# Editing a minibinder against a Pseudomonas HEAT repeat protein

The target is a HEAT repeat domain-containing protein from Pseudomonas.

Target sequence: MNIQNKLSLTELESLLKSDNEQELIEALMYAVFNIDESRWIQAKCHELIYSDKSLNIKGLAITCLGHVARIHGAIDKNITIPLLIKLSKDQDLSGRASDALDDIEQFVKNKDIIR

Starting binder sequence: SRRRERRLRRHLERRAPERRRVARALAELFVAGELTLGEAEELFREFIELLIDEEDIERLRVRVMHVPLRDQDFLTFRFKVGRLVFVYDIWVPR

A model of the two together, with the target as the first chain:
């Protein structure tokens, strides 16, 4: 395993603002699977969803919220869940949002404790 | 019922390695260009239907994300039975 590819949160924040879509995709996927900071990851996904990025990037961010639920077992029920409910009614993003909500329902334990 | 769902979950979890092996095989055939994504999805559906009544299966789908800088594809095989979600995440080198 190449440890030279380890990225800091500061480096990831820069990459997640990149106009290079491939660089952004790689950074987000890296963060989701390698960074144990579920609140930080969720915040970056929220920022991307509210941004002017493409539907491809917004869709990835929504799917990554589902990955956070499955990998970290924790989700911000006060911010992420209402956002996904809103997105589940979006013409272009509803399928991904519904899948993420299903992931949260099944894989996030103690949802009532995580505010 | 919740009792039926608990028994079904236990049954399906015992066979999860088989479903993961099938998902990996289909993902590898997709990346090799031997299947379309739709064909991989239909074959996965046919396999799941050997185990679970088709009327109980909902939202079965296969998604791909191309991660070119890693030279890999990420495929997600998923379906629902009632409230039970089953997800198999497969990384495949290109």
């Amino acid at each position: 395993m190449n440890i030279q590819n380890k990225l800091s949160l500061t480096e990831l924040e820069s990459l997640l603002k990149s106009d290079n879509e491939q660089e952004l995709i790689e950074a987000l996927m890296y963060a989701v699977f390698n960074i144990d900071e579920s609140r930080w990851i969720q915040a970056k996904c929220h920022e991307l969803i509210y941004s002017d990025k493409s539907l491809n990037i917004k869709g990835l961010a929504i799917t990554c919220l589902g990955h956070v639920a499955r990998i970290h077992g924790a989700i911000d029920k006060n911010i992420t869940i209402p956002l996904l409910i809103k997105l589940s009614k979006d013409q272009d993003l509803s399928g991904r949002a519904s899948d993420a909500l299903d992931d949260i329902e099944q894989f996030v334990k103690n949802k009532d404790i995580i505010r | 019922s919740r009792r039926r769902e608990r028994r079904l979950r236990r049954h399906l979890e015992r066979r999860a390695p088989e479903r993961r092996r099938v998902a990996r095989a289909l993902a590898e055939l997709f990346v090799a260009g031997e299947l379309t994504l739709g064909e991989a999805e239909e074959l996965f559906r046919e396999f799941i239907e050997l185990l679970i009544d088709e009327e109980d299966i909902e939202r079965l789908r296969v998604r791909v994300m191309h991660v070119p800088l890693r030279d890999q594809d990420f495929l997600t095989f998923r379906f629902k039975v009632g409230r039970l979600v089953f997800v198999y995440d497969i990384w495949v080198p290109r």

All structures and binding outcomes here are computer predictions, not measurements, with designs ranked by a model's score for the interface.

## V85D and D89G

What happens when the binder's third strand trades Val85 for aspartate and Asp89 for glycine? The candidate ranks lower than its parent, the starting design. Neither is placed reliably on the target, so contacts cannot explain why.

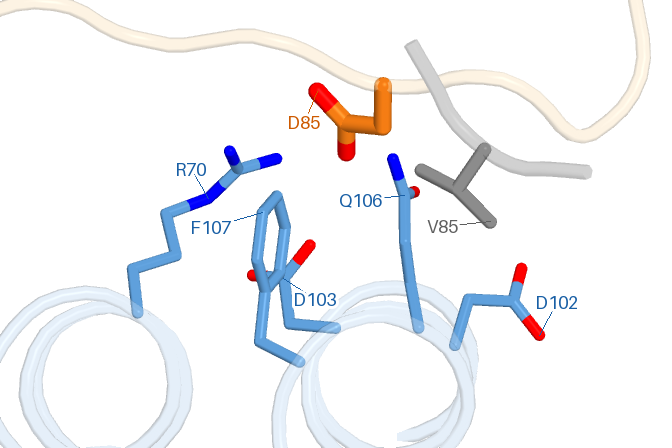
V85D, with the old side chain gray, the new one orange, and target Arg70, Asp102, Asp103, Gln106 and Phe107 blue. Each close-up shows one of several predicted models, with close polar atoms joined by dashes; the text follows the consensus of the predictions, so the two can differ.

## R61L and R78A

Does replacing two strand arginines with leucine and alanine help? The pair comes out behind in the prediction. Two positive charges are gone, and the binder's position remains uncertain.

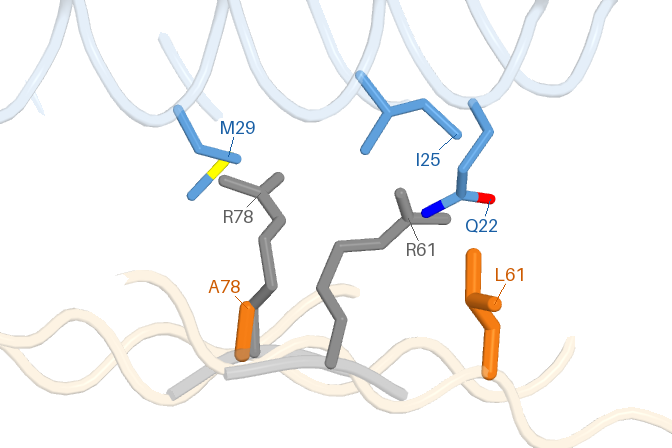
R61L and R78A near target Gln22, Ile25 and Met29, with the old binder overlaid on the new pose.

## R78A

How does the alanine fare alone? It also ranks lower. Removing this arginine is therefore costly by itself, though there are no dependable contacts to interpret.

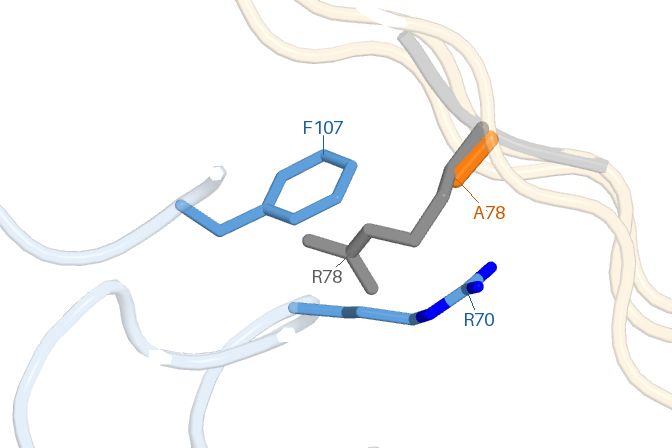
R78A near target Arg70 and Phe107, with the old binder overlaid on the new pose.

## D71N and R83K

What about two loop edits, one removing a negative charge and one keeping a positive charge? Predicted affinity increases, and this candidate becomes the parent. The binder now has a credible placement, yet Asn71 makes no lasting contact and Lys83 only grazes target Gln106. These contacts do not explain the gain, and neither edit can be credited alone.

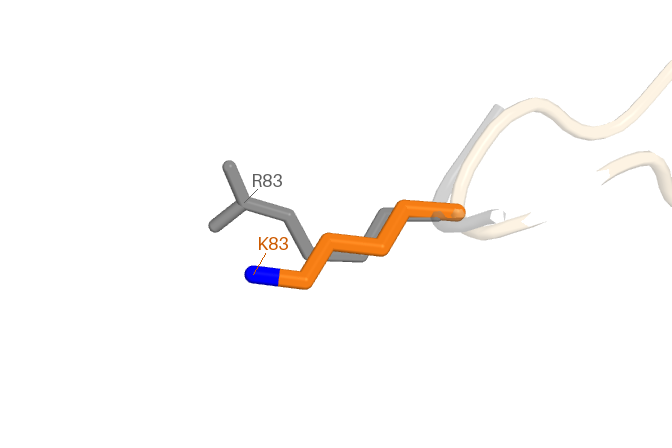
R83K, with no target residue close enough to draw.

## R78K

Can lysine stand in for Arg78 on the second strand? The candidate is predicted to bind far more weakly. In the parent, Arg78 forms salt bridges with target Asp99 and Asp103, rests against Asp99 and hydrogen-bonds to its backbone, despite the like charge of target Arg70 nearby. With lysine the placement becomes unreliable, suggesting that arginine's broad, hydrogen-bonding tip matters beyond its charge.

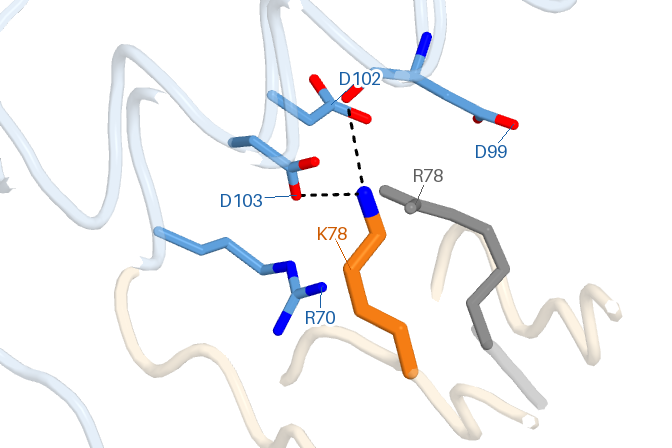
R78K beside target Arg70, Asp99, Asp102 and Asp103.

## E55D and W91F

What if a third-helix acid and a third-strand aromatic both shrink? The result is inferior by the score. Position 55 has no stable target contact either way. Phe91 meets target Phe33 as Trp91 does, but binder Leu69 loses its backbone hydrogen bond to target Glu26. The smaller ring may support the interface less well, though the edits are not tested separately.

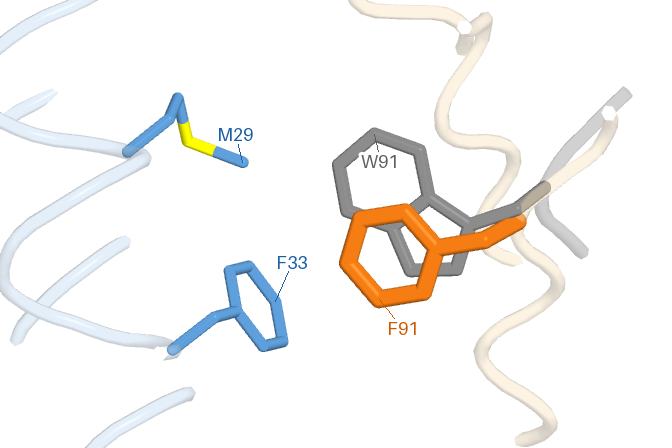
W91F beside target Met29 and Phe33.

## R63K

How does lysine do at position 63 on the first strand? It ranks lower. Binder Arg63 makes a salt bridge with target Asp99 while lying near the positive target Arg96. The lysine version has no trustworthy placement, perhaps because its shorter side chain reaches the acid less easily.

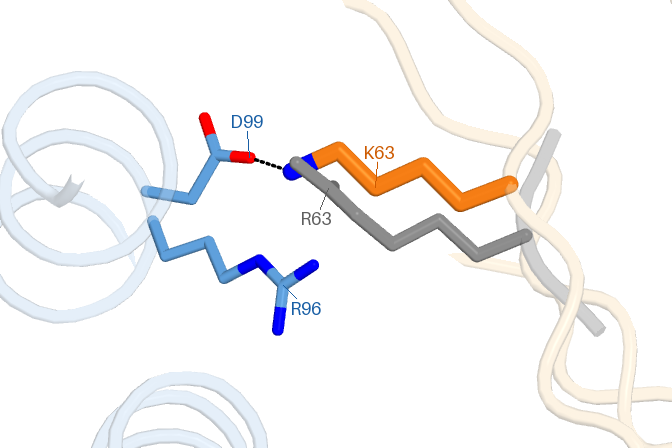
R63K beside target Arg96 and Asp99.

## V87W

Is a large aromatic useful at position 87 on the third strand? Predicted affinity decreases. The parent's compact Val87 sits against target Arg70, whereas tryptophan leaves the binding arrangement uncertain, possibly through crowding.

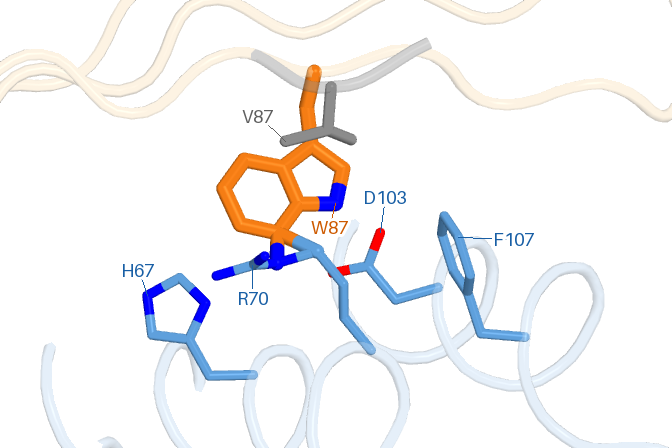
V87W near target His67, Arg70, Asp103 and Phe107.

## R63F and L69D

What follows from phenylalanine on the first strand and aspartate in a loop? The candidate comes out far behind in the prediction, with no reliable placement. Binder Arg63 can no longer pair with target Asp99, and an acid replaces Leu69, which lies against target Glu26 and bonds to it through the backbone. The missing salt bridge, repulsion between acids or both could be responsible.

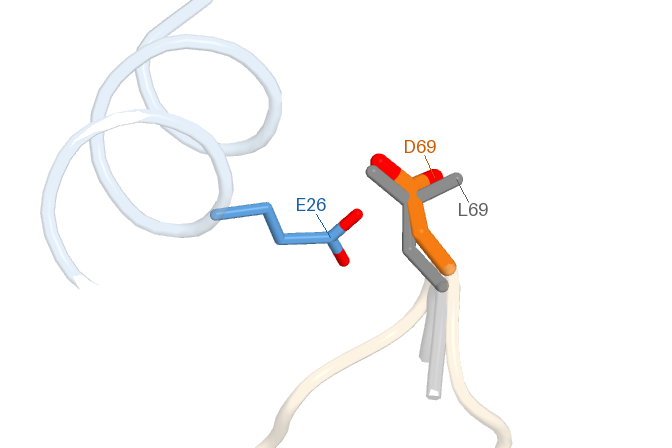
L69D beside target Glu26, with the candidate overlaid on the parent's pose.

## F74L and R78Y

Can the second strand give up one ring and gain another? This candidate ranks far lower. Binder Phe74 nestles against target Met29, Phe33 and His67, while Arg78 engages target Asp99 and Asp103. With leucine and tyrosine, no convincing complex emerges. Lost ring packing and lost charge are both plausible causes.

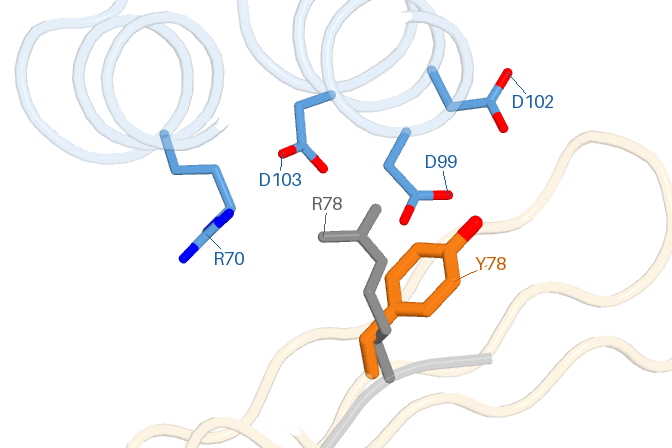
R78Y near target Arg70, Asp99, Asp102 and Asp103, with the candidate overlaid on the parent's pose.

## R61M

Does a long, neutral side chain suit position 61 on the first strand? Predicted affinity decreases sharply. Methionine cannot reproduce the salt bridge from Arg61 to target Asp99, and the placement becomes doubtful. Positive charge near this acid appears valuable.

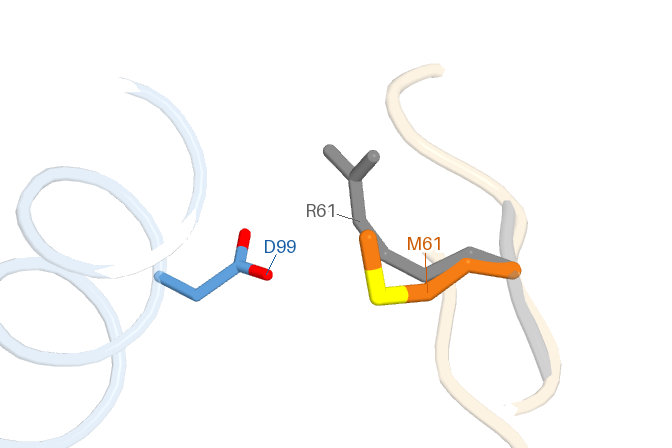
R61M beside target Asp99, with the candidate overlaid on the parent's pose.

## R78V

How does valine, a good strand former, fare at position 78? It is far inferior by the score and leaves the complex ill-defined. Valine offers neither arginine's reach nor its bonds to target Asp99 and Asp103. Together with the earlier replacements, this suggests a specific need for arginine.

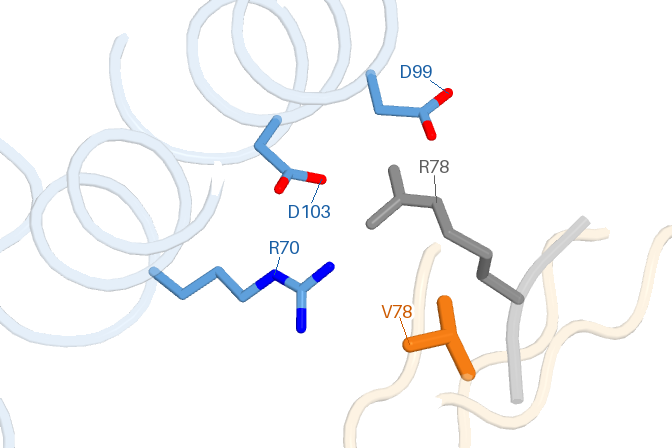
R78V near target Arg70, Asp99 and Asp103.

## V67N

What if Val67 on the first strand becomes polar? The candidate ranks much lower. Valine only brushes target Glu26, yet asparagine leaves no dependable placement. That faint contact hardly explains the drop; asparagine's weaker preference for strands may contribute.

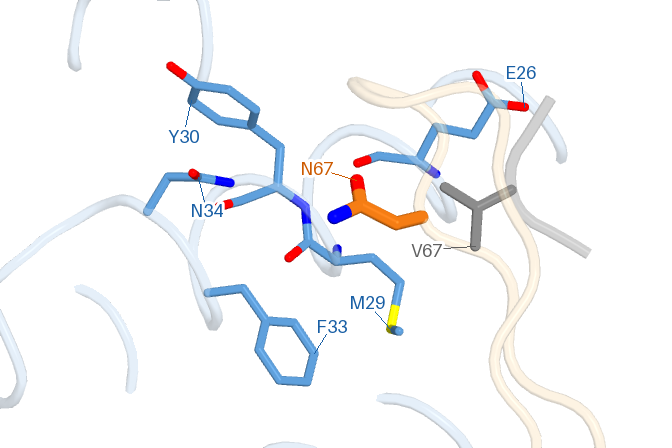
V67N near target Glu26, Met29, Tyr30 and Phe33, with the candidate overlaid on the parent's pose.

## M65L

What does branched leucine do in place of flexible Met65 on the first strand? The candidate is predicted to bind far more tightly and becomes the parent. Met65 lies against target Ile25, Met29 and Leu60, whereas Leu65 only skims target Thr63 and Arg96.

The binder shifts, however. Its Pro68 gains a backbone hydrogen bond to target Gln22, and its Leu69 settles against target Met29. Binder Arg63 escapes the like charge of target Arg96, while binder Arg59 gives up salt bridges to target Asp99 and Asp102. The gain probably comes from this new seating more than from leucine's own contacts.

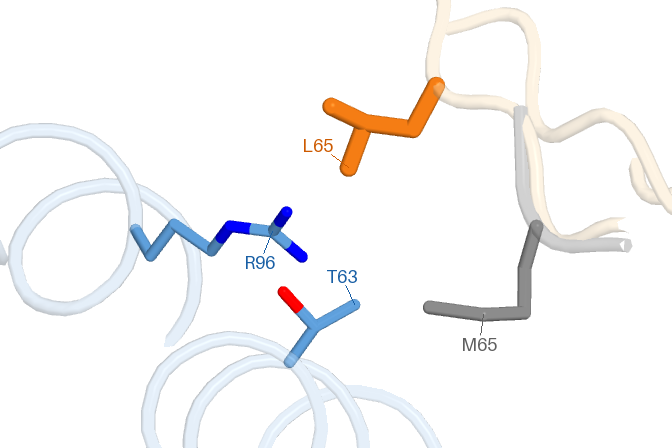
M65L near target Thr63 and Arg96, with the old binder overlaid on the new pose.

## R70I

Can the binder's own Arg70, in a loop, become isoleucine? The candidate comes out far behind in the prediction. The arginine leans on target Glu26 and makes a backbone hydrogen bond to it, while isoleucine gives no secure placement. A branched, nonpolar residue may suit neither the acidic neighbor nor the loop's shape.

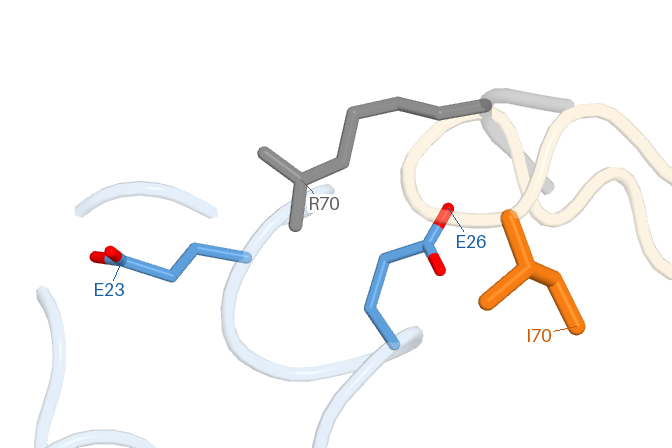
R70I near target Glu23 and Glu26, with the candidate overlaid on the parent's pose.

## R70I and K83R

What if that isoleucine comes with a return to arginine at loop position 83? The pair ranks far lower. Ile70 meets target Ile3 instead of Glu26, and Arg83, like lysine, only grazes target Gln106. The binder shifts, regaining its Arg59 salt bridges but bringing its Arg63 back near target Arg96. Binder Pro68 and Leu69 lose their holds on target Gln22 and Met29, suggesting that the salt bridges cannot replace a well-seated loop.

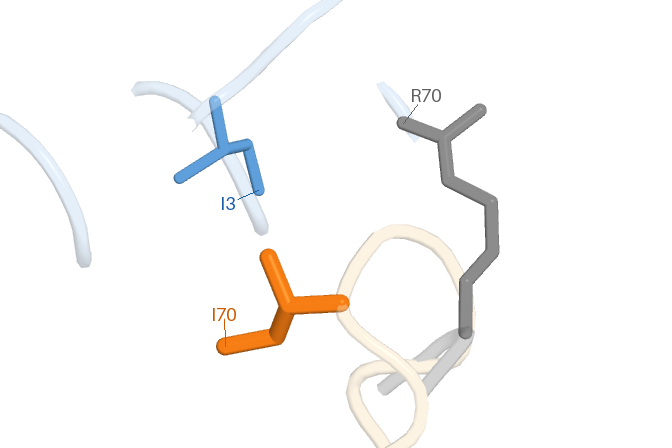
R70I beside target Ile3, with the old binder overlaid on the new pose.

## R70I and F74Y

How does Ile70 combine with a hydroxyl added to binder Phe74? Predicted affinity decreases greatly. Tyr74 keeps the ring's contacts and adds a hydrogen bond to target His67, but Ile70 leaves target Glu26 for Met1. In the shifted binder, Arg59 pairs with target Asp99 and Leu65 meets target Ile25 and Met29, while Pro68 and Leu69 again lose target Gln22 and Met29. Since R70I is very costly alone, tyrosine's own effect remains unknown.

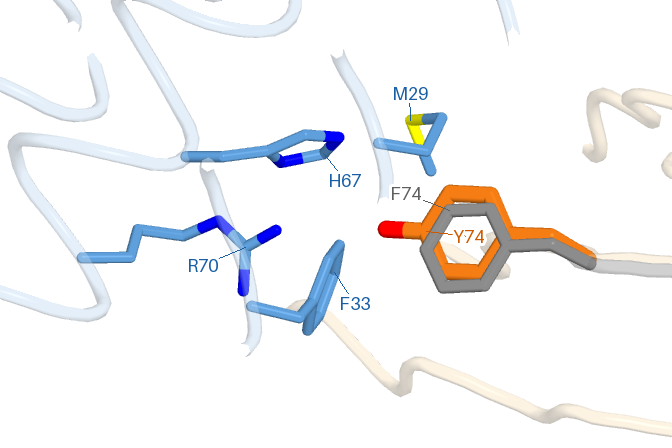
F74Y near target Met29, Phe33, His67 and Arg70.

## R70I and T76L

And Ile70 with leucine at position 76 on the second strand? This candidate is far inferior by the score. The parent's Thr76 has only glancing contact with target His67, and its Arg70 holds target Glu26. The edited binder cannot be placed with confidence, as with R70I alone, so leucine cannot be judged separately.

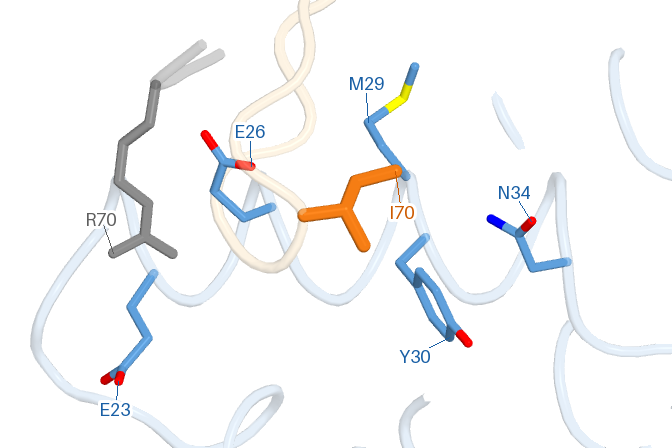
R70I near target Glu23, Glu26, Met29 and Tyr30, with the candidate overlaid on the parent's pose.

## L69Y

Does tyrosine suit loop position 69? The candidate is predicted to bind much more weakly. Tyr69 keeps leucine's contacts with target Glu26 and Met29 and also reaches Met1. Binder Arg78 and Lys83 gain salt bridges to target Asp102 and Glu105, respectively, and Arg78 no longer lies close to target Arg70. These apparently favorable contacts do not explain the loss.

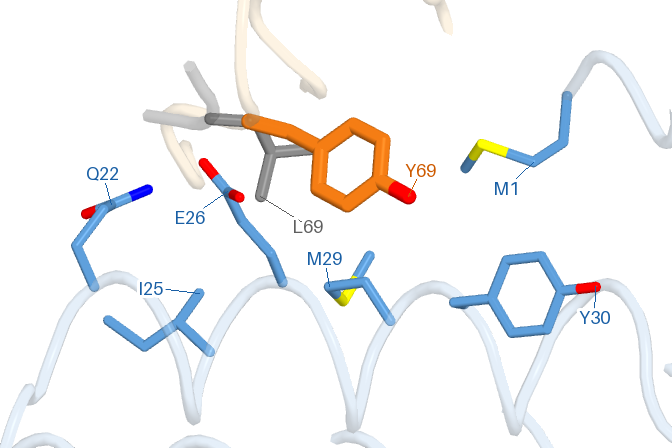
L69Y near target Met1, Gln22, Ile25, Glu26, Met29 and Tyr30.

## What the predictions favor

The best design carries D71N, R83K and M65L. It ranks far higher than the start and has a confidently modelled interface.

Final binder sequence: SRRRERRLRRHLERRAPERRRVARALAELFVAGELTLGEAEELFREFIELLIDEEDIERLRVRVLHVPLRNQDFLTFRFKVGKLVFVYDIWVPR

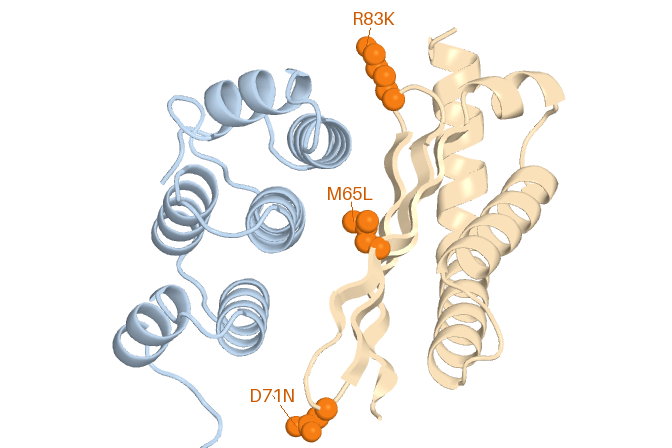
The final complex, with the target pale blue, the binder pale orange and side chains that differ from the start as orange spheres.

The predictions favor positive side chains facing the target's acidic patch: binder Arg63, Arg78 and Lys80 pair with target Asp99, Asp103 and Asp102, respectively. Arginine is preferred over lysine at 63 and 78. It is also preferred over methionine at 61, although that comparison precedes the binder's shift. On the third strand, compact Val87 and acidic Asp89 meet target Arg70, and Val85 makes a backbone hydrogen bond to target Gln106.

Around target Met29 and Phe33, the favored partners are nonpolar: binder Val67, Leu69, Phe74 and Trp91. Leucine at binder position 65 appears to seat this region well, with Pro68 and Arg70 making backbone hydrogen bonds to target Gln22 and Glu26.

In the binder, the predictions argue against asparagine at 67, tyrosine at 69, isoleucine at 70 and tryptophan at 87. Extra contacts alone are a poor guide, since a design can gain them and still rank far lower.